The target is a domain of albumin, the main carrier protein of blood plasma, from the Sumatran orangutan (Pongo abelii).

Target sequence: RGVFRRDAHKSEVAHRFKDLGEEKFKALVLIAFAQYLQQCPFEDHVKLVNEVTEFAKTCVADESAENCDKSLHTLFGDKLCTVATLRETYGEMADCCAKQEPERNECFLQHKDDNPNLPRLVRPEVDVMCTAFHDNEETFLKKYLYEIARRHPYFYAPELLFFAVRYKAAFTECCQAADKAACLLPKLDELR

Starting antibody Fv: VH: EVQLVQSGAEVKKPGASVKVSCKASGYTFTKYYMHWVRQAPGQGLEWIGGIRPYDGETKYRQKFQGRVTMTADTSTSTVYMELSSLRSEDTAVYYCARPKGHIADPWGTPALAVWGQGTLVTVSS VL: DVQVTQSPSSLSASVGDRVTITCRSSQSDLYLFGFQTFSWYLHKPGKAPQLLIYGASSKASGVPDRFSGSGSGTDFTLTISSLQPEDFATYYCMQYFVTLYTFGQGTKVEIK

Predicted structure:
């Protein structure tokens, strides 16, 4: 349908990737999948994000490449429906895959869990967090984003990205401070 | 089928408060944000704030912070906007509006697709 | 805060003219998966605003083909390919960014 296309661009995914840049694109993709597949482990979501990112790069290189002209709704739904454990973990959501857009997406939305009953996040000691941030900043931040997104499927993705940006800023500043805990803990409490 | 019906016109004195209602029908009330937009005479459209009826969380434009309160009553599918310490420049038509997109949809279209009929609030001495 | 600058503030045109209205935002669009957060509205006195274009270029239900929207990032355009008598109104662009809605100042389109 026309609601998901841009008249000036042959490949919507290519244009979106170029507009956002790789880092924001990957973050927003991670949020979207985590909000639908709330029970899937982090490692599965990383795989999905990488696959979508590589596809987007293919479309940037050649907008005429296979599937690059499909709407983002179609591409997302198709990818969601390829998840190997979909039937086992998300049985009724898997039934949505027989539908066409926009009905397929509406069906997926009806199966989002507003209360996923996930364990309360336990905050590690400040030195442990700063070490993890230093050792692999990308994974540390992606893990936070994944954990928040799967617990808040009702937030718009840009809101969660905004929280992630502030989260990164807090660690960047405070993990270099003389009193890391005094700097960091108030900032993390403000976030949630 | 989807409708937003607002309360009637109000005339208020400076310093008073006004509370405008917006009753929703034809859709699942808790699955969409609700926003308020006003237009003063000779002025453009101005967003005031919005509410997530699901949990009552609000966001207000800074200009209105401290003077506006939005609430939602899920049992009646009604949103309220109260504006206090009224001034003559608050004279405007106040609209409630609902986004096109569902609150939990990552494609959520924030464009304001459904509008109430408007409520004229006149602030005069 | 996001700033949205709309131009022109007013214009006079004849029926049949091509009309172009532009908006520039201080904030690039962050939405993924098919939606630009930019939209266009028509507003006539005594009526509620009416959504014309959402997602920068998608026409709302019932909007005539003469209306089109384009743009991305920070620069957006509404075009009316052949102005009709019912199109004399004030037009607004709007950008959504992280729960905040920011309207342009409006463009009043008047009959010449």
């Amino acid at each position: 349908r026309g609601v998901f296309r841009r008249d000036a661009h042959k490949s919507e995914v290519a244009h979106r990737f170029k507009d956002l840049g790789e880092e924001k694109f990957k973050a927003l993709v991670l949020i979207a999948f985590a909000q639908y597949l709330q029970q899937c482990p982090f490692e599965d979501h990383v795989k999905l994000v990488n696959e979508v990112t590589e596809f987007a790069k293919t479309c940037v290189a050649d907008e005429s490449a296979e599937n690059c002209d499909k709407s983002l709704h179609t591409l997302f739904g198709d990818k969601l429906c390829t998840v190997a454990t979909l039937r086992e973990t998300y049985g009724e959501m898997a039934d949505c895959c027989a539908k066409q857009e926009p009905e397929r997406n509406e069906c997926f939305l009806q199966h989002k869990d507003d209360n996923p009953n996930l364990p309360r996040l336990v905050r590690p000691e400040v030195d442990v967090m700063c070490t993890a941030f230093h050792d692999n900043e990308e994974t540390f931040l992606k893990k936070y984003l994944y954990e928040i997104a799967r617990r808040h499927p009702y937030f718009y993705a840009p809101e969660l990205l905004f929280f992630a940006v502030r989260y990164k800023a807090a660690f960047t500043e405070c993990c270099q401070a003389a009193d890391k805990a005094a700097c960091l803990l108030p900032k993390l409490d403000e976030l949630r | 089928e989807v409708q937003l019906v607002q309360s009637g016109a109000e005339v208020k004195k400076p310093g008073a408060s006004v509370k405008v209602s917006c009753k929703a029908s034809g859709y699942t009330f808790t699955k969409y944000y609700m926003h308020w937009v006003r237009q003063a005479p000779g002025q453009g459209l101005e967003w005031i704030g919005g509410i997530r009826p699901y949990d009552g969380e609000t966001k207000y434009r800074q200009k209105f912070q401290g003077r506006v309160t939005m609430t939602a009553d899920t049992s009646t599918s009604t949103v309220y906007m109260e504006l206090s310490s009224l001034r003559s420049e608050d004279t405007a038509v106040y609209y409630c509006a609902r986004p096109k997109g569902h609150i939990a949809d990552p494609w959520g279209t924030p464009a304001l697709a459904v509008w109430g009929q408007g409520t004229l609030v006149t602030v005069s001495s | 805060d996001v700033q949205v600058t709309q131009s022109p503030s007013s214009l006079s045109a004849s029926v049949g003219d091509r009309v172009t209205i532009t908006c520039r935002s201080s904030q690039s669009d962050l939405y993924l998966f098919g939606f630009q957060t930019f939209s266009w509205y028509l507003h006539k006195p005594g009526k509620a605003p009416q959504l014309l274009i959402y997602g920068a270029s998608s026409k709302a239900s019932g909007v005539p083909d003469r209306f089109s929207g384009s743009g991305s990032g920070t620069d957006f355009t509404l075009t009316i390919s052949s102005l009709q008598p019912e199109d004399f109104a004030t037009y607004y662009c709007m950008q959504y960014f992280v729960t905040l809605y920011t309207f342009g100042q409006g463009t009043k389109v008047e009959i010449k």

The site is largely helical. It includes a hydrophobic group (Leu28, Val29, Ala32, Leu72 and Phe76) near His73 and Asn105, a polar stretch at His15, Arg16 and Asp19, and loops carrying Lys112, Tyr154 and Tyr156.

Numbering is sequential along each chain, with antibody residues marked heavy-chain or light-chain. All structures and outcomes here are computed predictions, unverified by experiment.

## Variant 1: heavy-chain Ala104Trp

The model says heavy-chain Ala104Trp leaves binding about the same, so the starting design remains the parent sequence, the best so far. Neither design can be placed reliably on albumin, so contacts cannot show how this bulkier CDR-H3 side chain fits.

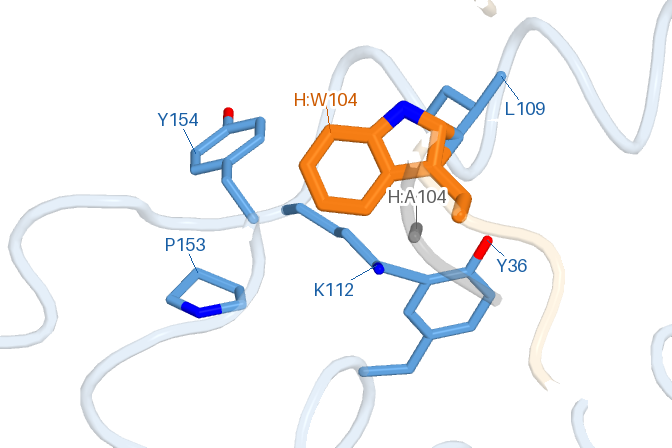
Heavy-chain Ala104Trp, with the parent laid onto the new pose: old side chain gray, new one orange, and albumin Tyr36, Leu109, Lys112, Pro153 and Tyr154 blue. The close-ups each come from a single predicted structure, whose polar contacts are dashed; the discussion ignores those that don't recur across predictions.

## Variant 2: heavy-chain His102Val

Heavy-chain His102Val is predicted to be roughly affinity-neutral and is not kept. The CDR-H3 valine rests against albumin Leu109, a reasonable hydrophobic pairing, but the parent has no dependable pose for comparison.

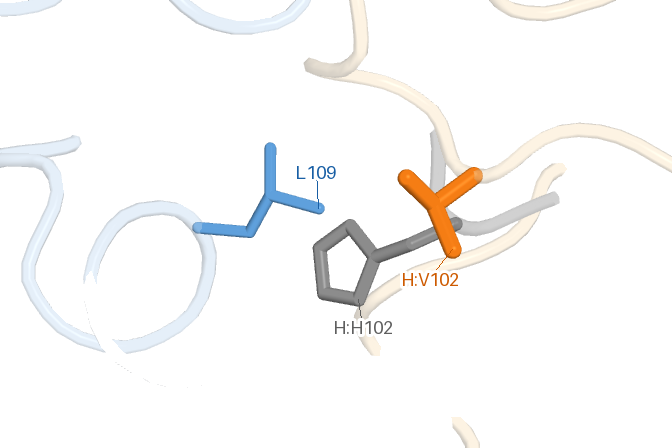
Heavy-chain His102Val beside albumin Leu109.

## Variant 3: heavy-chain Trp107Tyr

Were the binder to take on heavy-chain Trp107Tyr, the expected result would be weaker binding, so tryptophan stays. Tyrosine gives CDR-H3 a smaller, more polar aromatic group, but with both poses uncertain, no particular contact explains the loss.

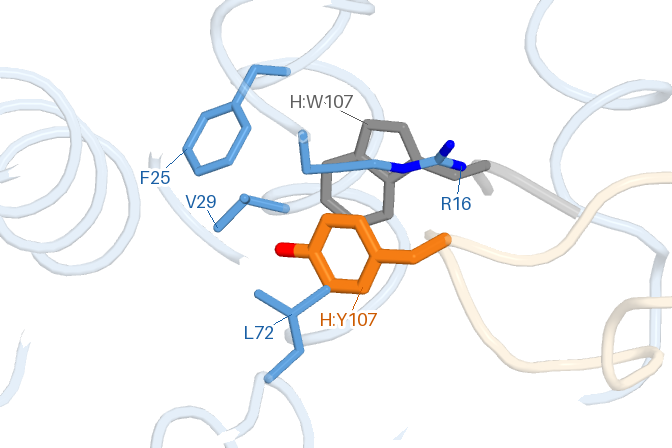
Heavy-chain Trp107Tyr, with the parent laid onto the new pose, near albumin Arg16, Phe25, Val29 and Leu72.

## Variant 4: heavy-chain Gly108Ser

The predicted effect of heavy-chain Gly108Ser on binding is strongly favorable, and this variant becomes the parent sequence. The glycine design has no reliable placement, whereas the serine design settles into a defined pose, with a backbone hydrogen bond between this CDR-H3 residue and albumin Tyr156.

A backbone bond does not itself call for serine. The gain may instead come from restraining the loop, since glycine permits many conformations that serine disfavors.

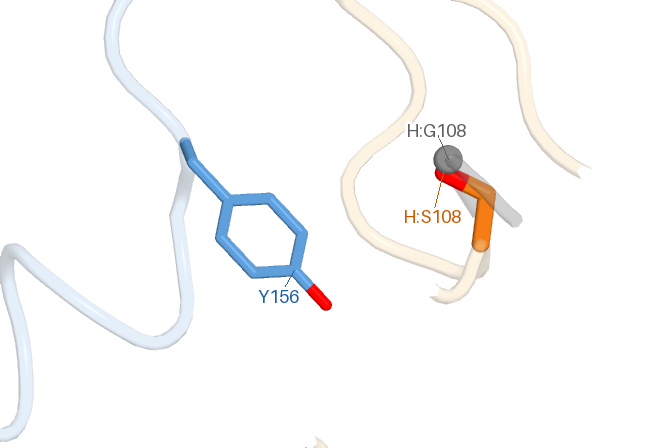
Heavy-chain Gly108Ser beside albumin Tyr156.

## Variant 5: heavy-chain His102Gln

With heavy-chain His102Gln, the binder is predicted to fall far short of the new parent, and the mutation is dropped. Histidine lies against albumin Leu109, while glutamine leaves the pose uncertain. A flexible amide may be a poor substitute for a compact ring against leucine.

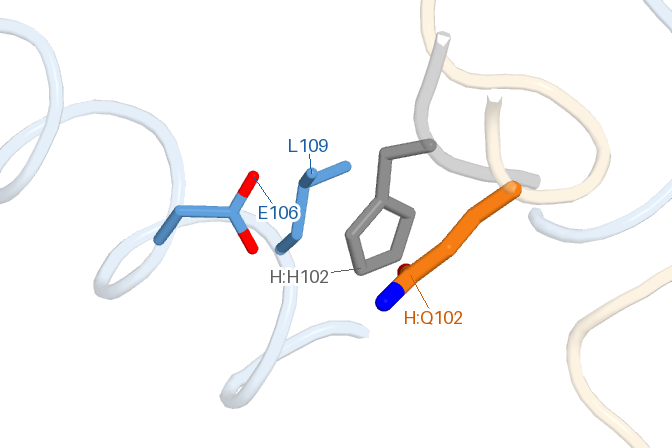
Heavy-chain His102Gln near albumin Glu106 and Leu109.

## Variant 6: heavy-chain His102Arg

The model says heavy-chain His102Arg greatly weakens the interface, so histidine is retained. The pose that puts it on albumin Leu109 again gives way to an uncertain one. Long polar side chains seem unsuitable here, although valine's neutral result comes from a different parent and is not directly comparable.

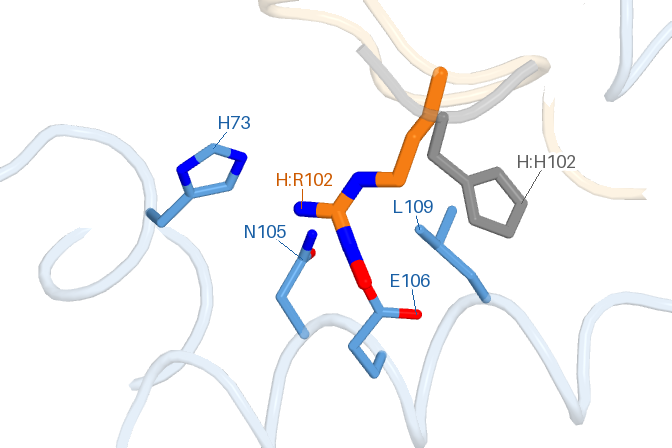
Heavy-chain His102Arg near albumin His73, Asn105, Glu106 and Leu109.

## Variant 7: heavy-chain Pro106Ile

Heavy-chain Pro106Ile is computed to be sharply affinity-reducing and is set aside. The CDR-H3 proline nestles against albumin Ala32 and Tyr36, while the isoleucine variant cannot be placed reliably. Isoleucine is also hydrophobic, which suggests that proline's shape or backbone restraint matters.

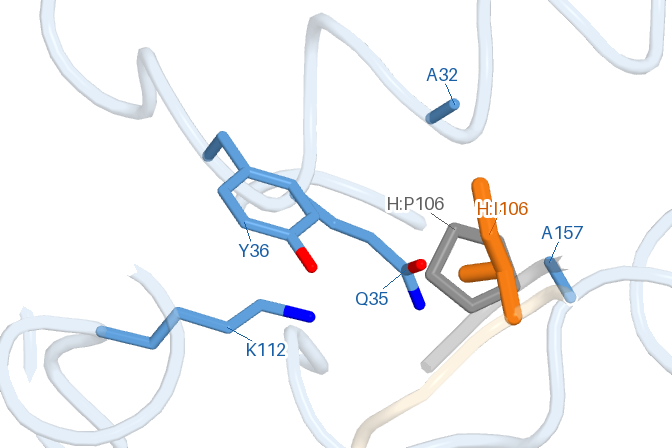
Heavy-chain Pro106Ile among albumin Ala32, Gln35, Tyr36, Lys112 and Ala157.

## Variant 8: heavy-chain Asp105Gly

Adopting heavy-chain Asp105Gly would bring a large predicted loss of binding, so the parent stands. This CDR-H3 aspartate hydrogen-bonds to albumin His73 and Asn105 and lies against His73 and Leu109. Glycine removes the side chain, probably loosens the loop, and yields no dependable pose.

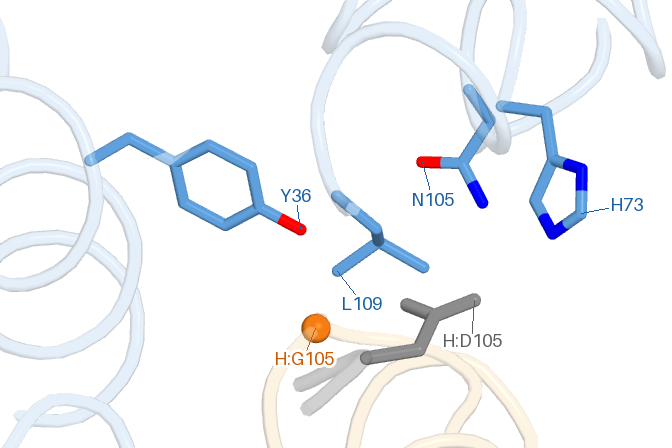
Heavy-chain Asp105Gly near albumin Tyr36, His73, Asn105 and Leu109.

## Variant 9: heavy-chain Trp107Met

The computed effect of heavy-chain Trp107Met is strongly unfavorable, and it is not carried forward. Tryptophan spans albumin Leu28, Ala32, Leu72, His73 and Phe76; with methionine, the placement is doubtful. Together with the tyrosine result, this suggests that the hydrophobic patch needs the broad indole ring to cover it.

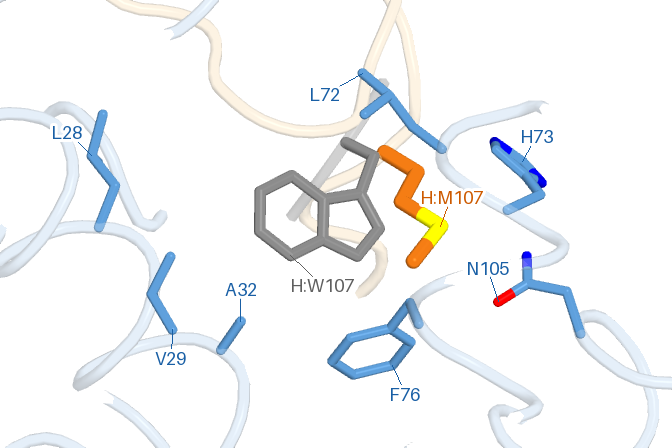
Heavy-chain Trp107Met among albumin Leu28, Val29, Ala32, Leu72, His73 and Phe76.

## Variant 10: heavy-chain Asp105Thr

Modelled with heavy-chain Asp105Thr, the binder badly underperforms the parent, so aspartate stays. No trustworthy pose remains to show the bonds to albumin His73 and Asn105. Threonine can hydrogen-bond yet fares poorly, as glycine does, which points to the carboxylate's reach, geometry or charge.

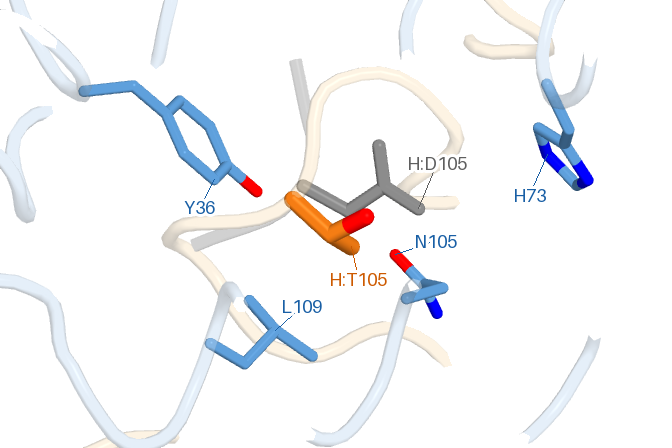
Heavy-chain Asp105Thr near albumin Tyr36, His73, Asn105 and Leu109.

## Variant 11: heavy-chain Pro106Trp

The model says heavy-chain Pro106Trp severely weakens the interface, and it is discarded. Proline's fit against albumin Ala32 and Tyr36 is replaced by an uncertain pose. Like isoleucine, tryptophan adds bulk and frees the backbone, and either change could be responsible.

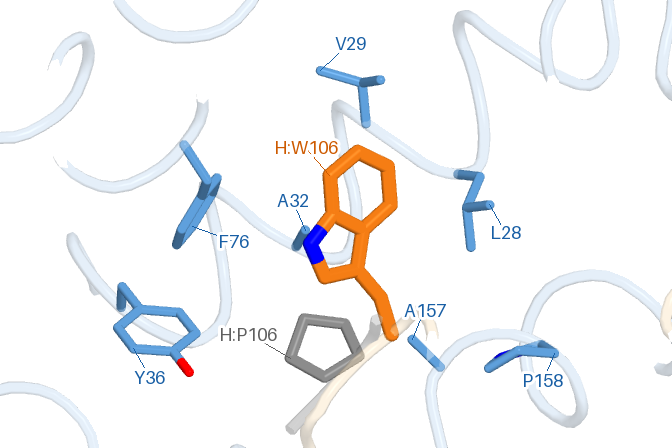
Heavy-chain Pro106Trp among albumin Leu28, Val29, Ala32, Tyr36 and Phe76.

## Variant 12: light-chain Phe35Thr

Light-chain Phe35Thr is predicted to be affinity-enhancing and joins the parent sequence. The CDR-L1 phenylalanine only grazes albumin Arg16 and Asp19. Threonine sits against Asp19 and makes both side-chain and backbone hydrogen bonds with it. A small hydroxyl donor probably suits this charged surface better than a nonpolar ring.

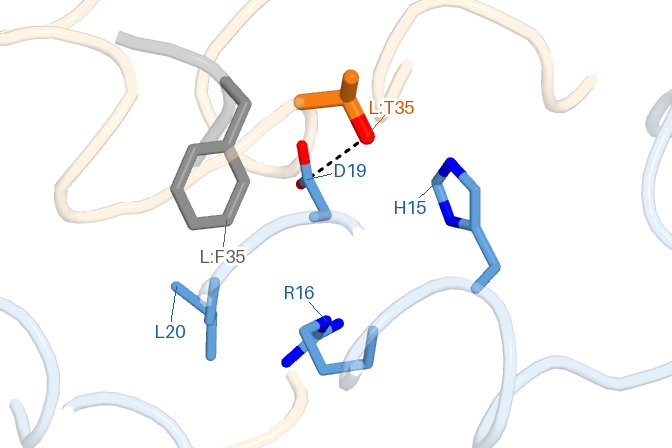
Light-chain Phe35Thr near albumin His15, Arg16, Asp19 and Leu20.

## Variant 13: light-chain Gln36Asn

Were the binder to take on light-chain Gln36Asn, predicted binding would hardly change, so glutamine stays. The shorter CDR-L1 amide still touches albumin Arg16 but loses its hydrogen bond to it. Light-chain Phe33 gains a backbone hydrogen bond to the same arginine, which may compensate.

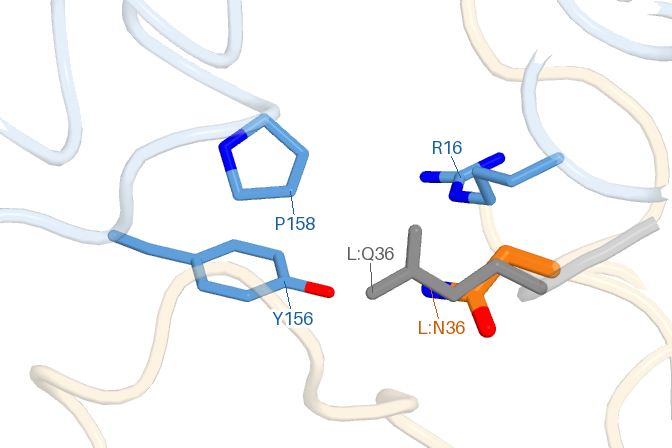
Light-chain Gln36Asn with albumin Arg16, Tyr156 and Pro158.

## Variant 14: heavy-chain Pro99Arg

The modelled effect of heavy-chain Pro99Arg on binding is favorable, and it is carried forward. Proline, at the base of CDR-H3, makes no consistent contact with albumin. Arginine reaches albumin Tyr156, plausibly because a long, positively charged side chain pairs well with an aromatic ring.

Elsewhere, heavy-chain Arg52 gains a hydrogen bond to the backbone of albumin Tyr154, and heavy-chain Tyr54 settles against that residue. Light-chain Gln36 trades its hydrogen bond to albumin Arg16 for simple packing. Some of the benefit may therefore be indirect.

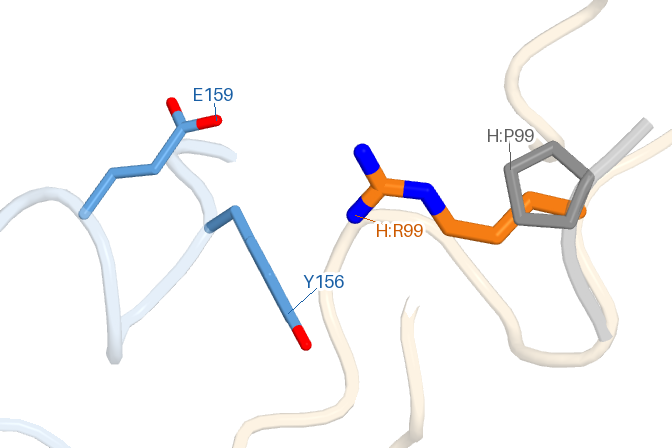
Heavy-chain Pro99Arg near albumin Tyr156 and Glu159.

## Variant 15: light-chain Thr35Asn

With light-chain Thr35Asn, the binder is expected to perform much like the parent, which is retained. In this parent, threonine hydrogen-bonds to albumin His15 as well as Asp19. Asparagine loses those side-chain bonds but keeps the backbone bond and packing with Asp19, suggesting that these shared contacts matter more.

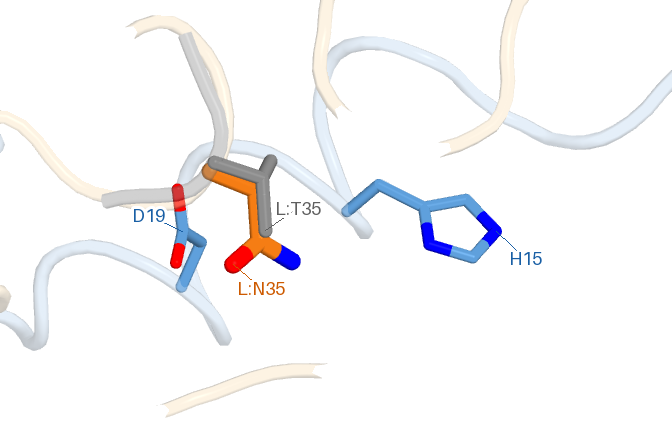
Light-chain Thr35Asn beside albumin His15 and Asp19.

## Variant 16: light-chain Gln36Asn with heavy-chain Arg99

The model says light-chain Gln36Asn leaves the interface about as strong in this parent too, and it is not adopted. Glutamine and asparagine both simply rest against albumin Arg16, so the difference in length appears unimportant.

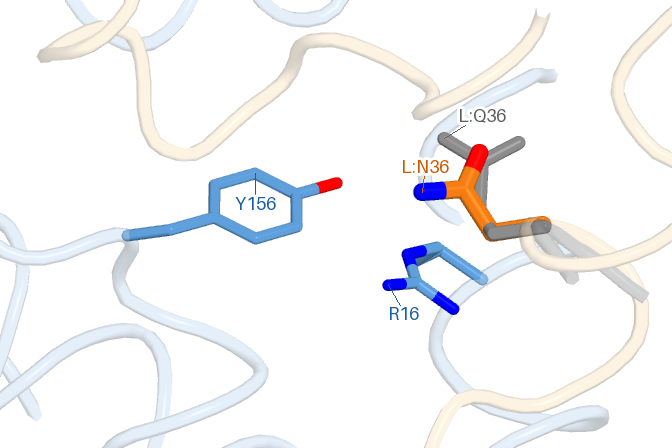
Light-chain Gln36Asn with albumin Arg16 and Tyr156.

## The best design and what albumin favors

The best design is variant 14, which combines heavy-chain Gly108Ser and Pro99Arg with light-chain Phe35Thr. Its interface is confidently modelled, and its predicted binding is far better than that of the starting design.

Final sequence: VH: EVQLVQSGAEVKKPGASVKVSCKASGYTFTKYYMHWVRQAPGQGLEWIGGIRPYDGETKYRQKFQGRVTMTADTSTSTVYMELSSLRSEDTAVYYCARRKGHIADPWSTPALAVWGQGTLVTVSS VL: DVQVTQSPSSLSASVGDRVTITCRSSQSDLYLFGTQTFSWYLHKPGKAPQLLIYGASSKASGVPDRFSGSGSGTDFTLTISSLQPEDFATYYCMQYFVTLYTFGQGTKVEIK

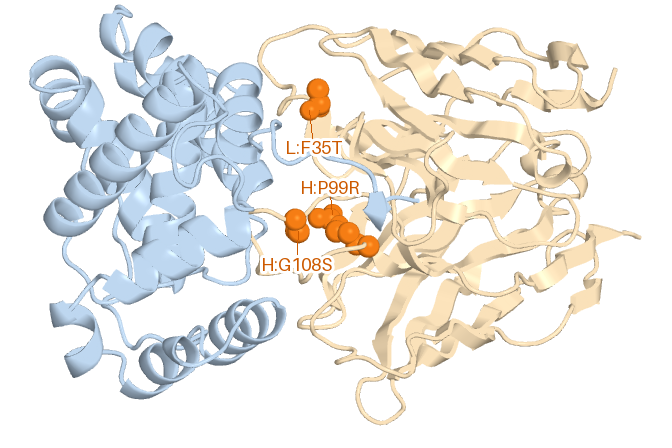
The whole final complex, with albumin pale blue, the antibody pale orange and side chains that differ from the start as orange spheres.

The predictions favor an interface built around heavy-chain CDR-H3. There, Trp107 supplies a broad ring for albumin's hydrophobic patch, Asp105 a carboxylate for albumin His73 and Asn105, and Pro106 and His102 compact packing surfaces. Heavy-chain Ser108 and Arg99 both engage albumin Tyr156, while heavy-chain Lys31, Arg52 and Tyr54, untested by mutation, gather around albumin Tyr154.

Light-chain position 35 does best with a small polar residue, threonine or asparagine, against albumin Asp19, and light-chain position 36 accepts either amide. Light-chain Phe33, Tyr96 and Val98, also untested, cover the stretch from albumin Tyr156 to Phe162.

The predictions argue against phenylalanine at light-chain position 35. In the heavy chain, they disfavor glycine at 108, proline at 99, long polar side chains at 102, loss of the carboxylate at 105, bulkier replacements for proline at 106 and smaller substitutes for tryptophan at 107.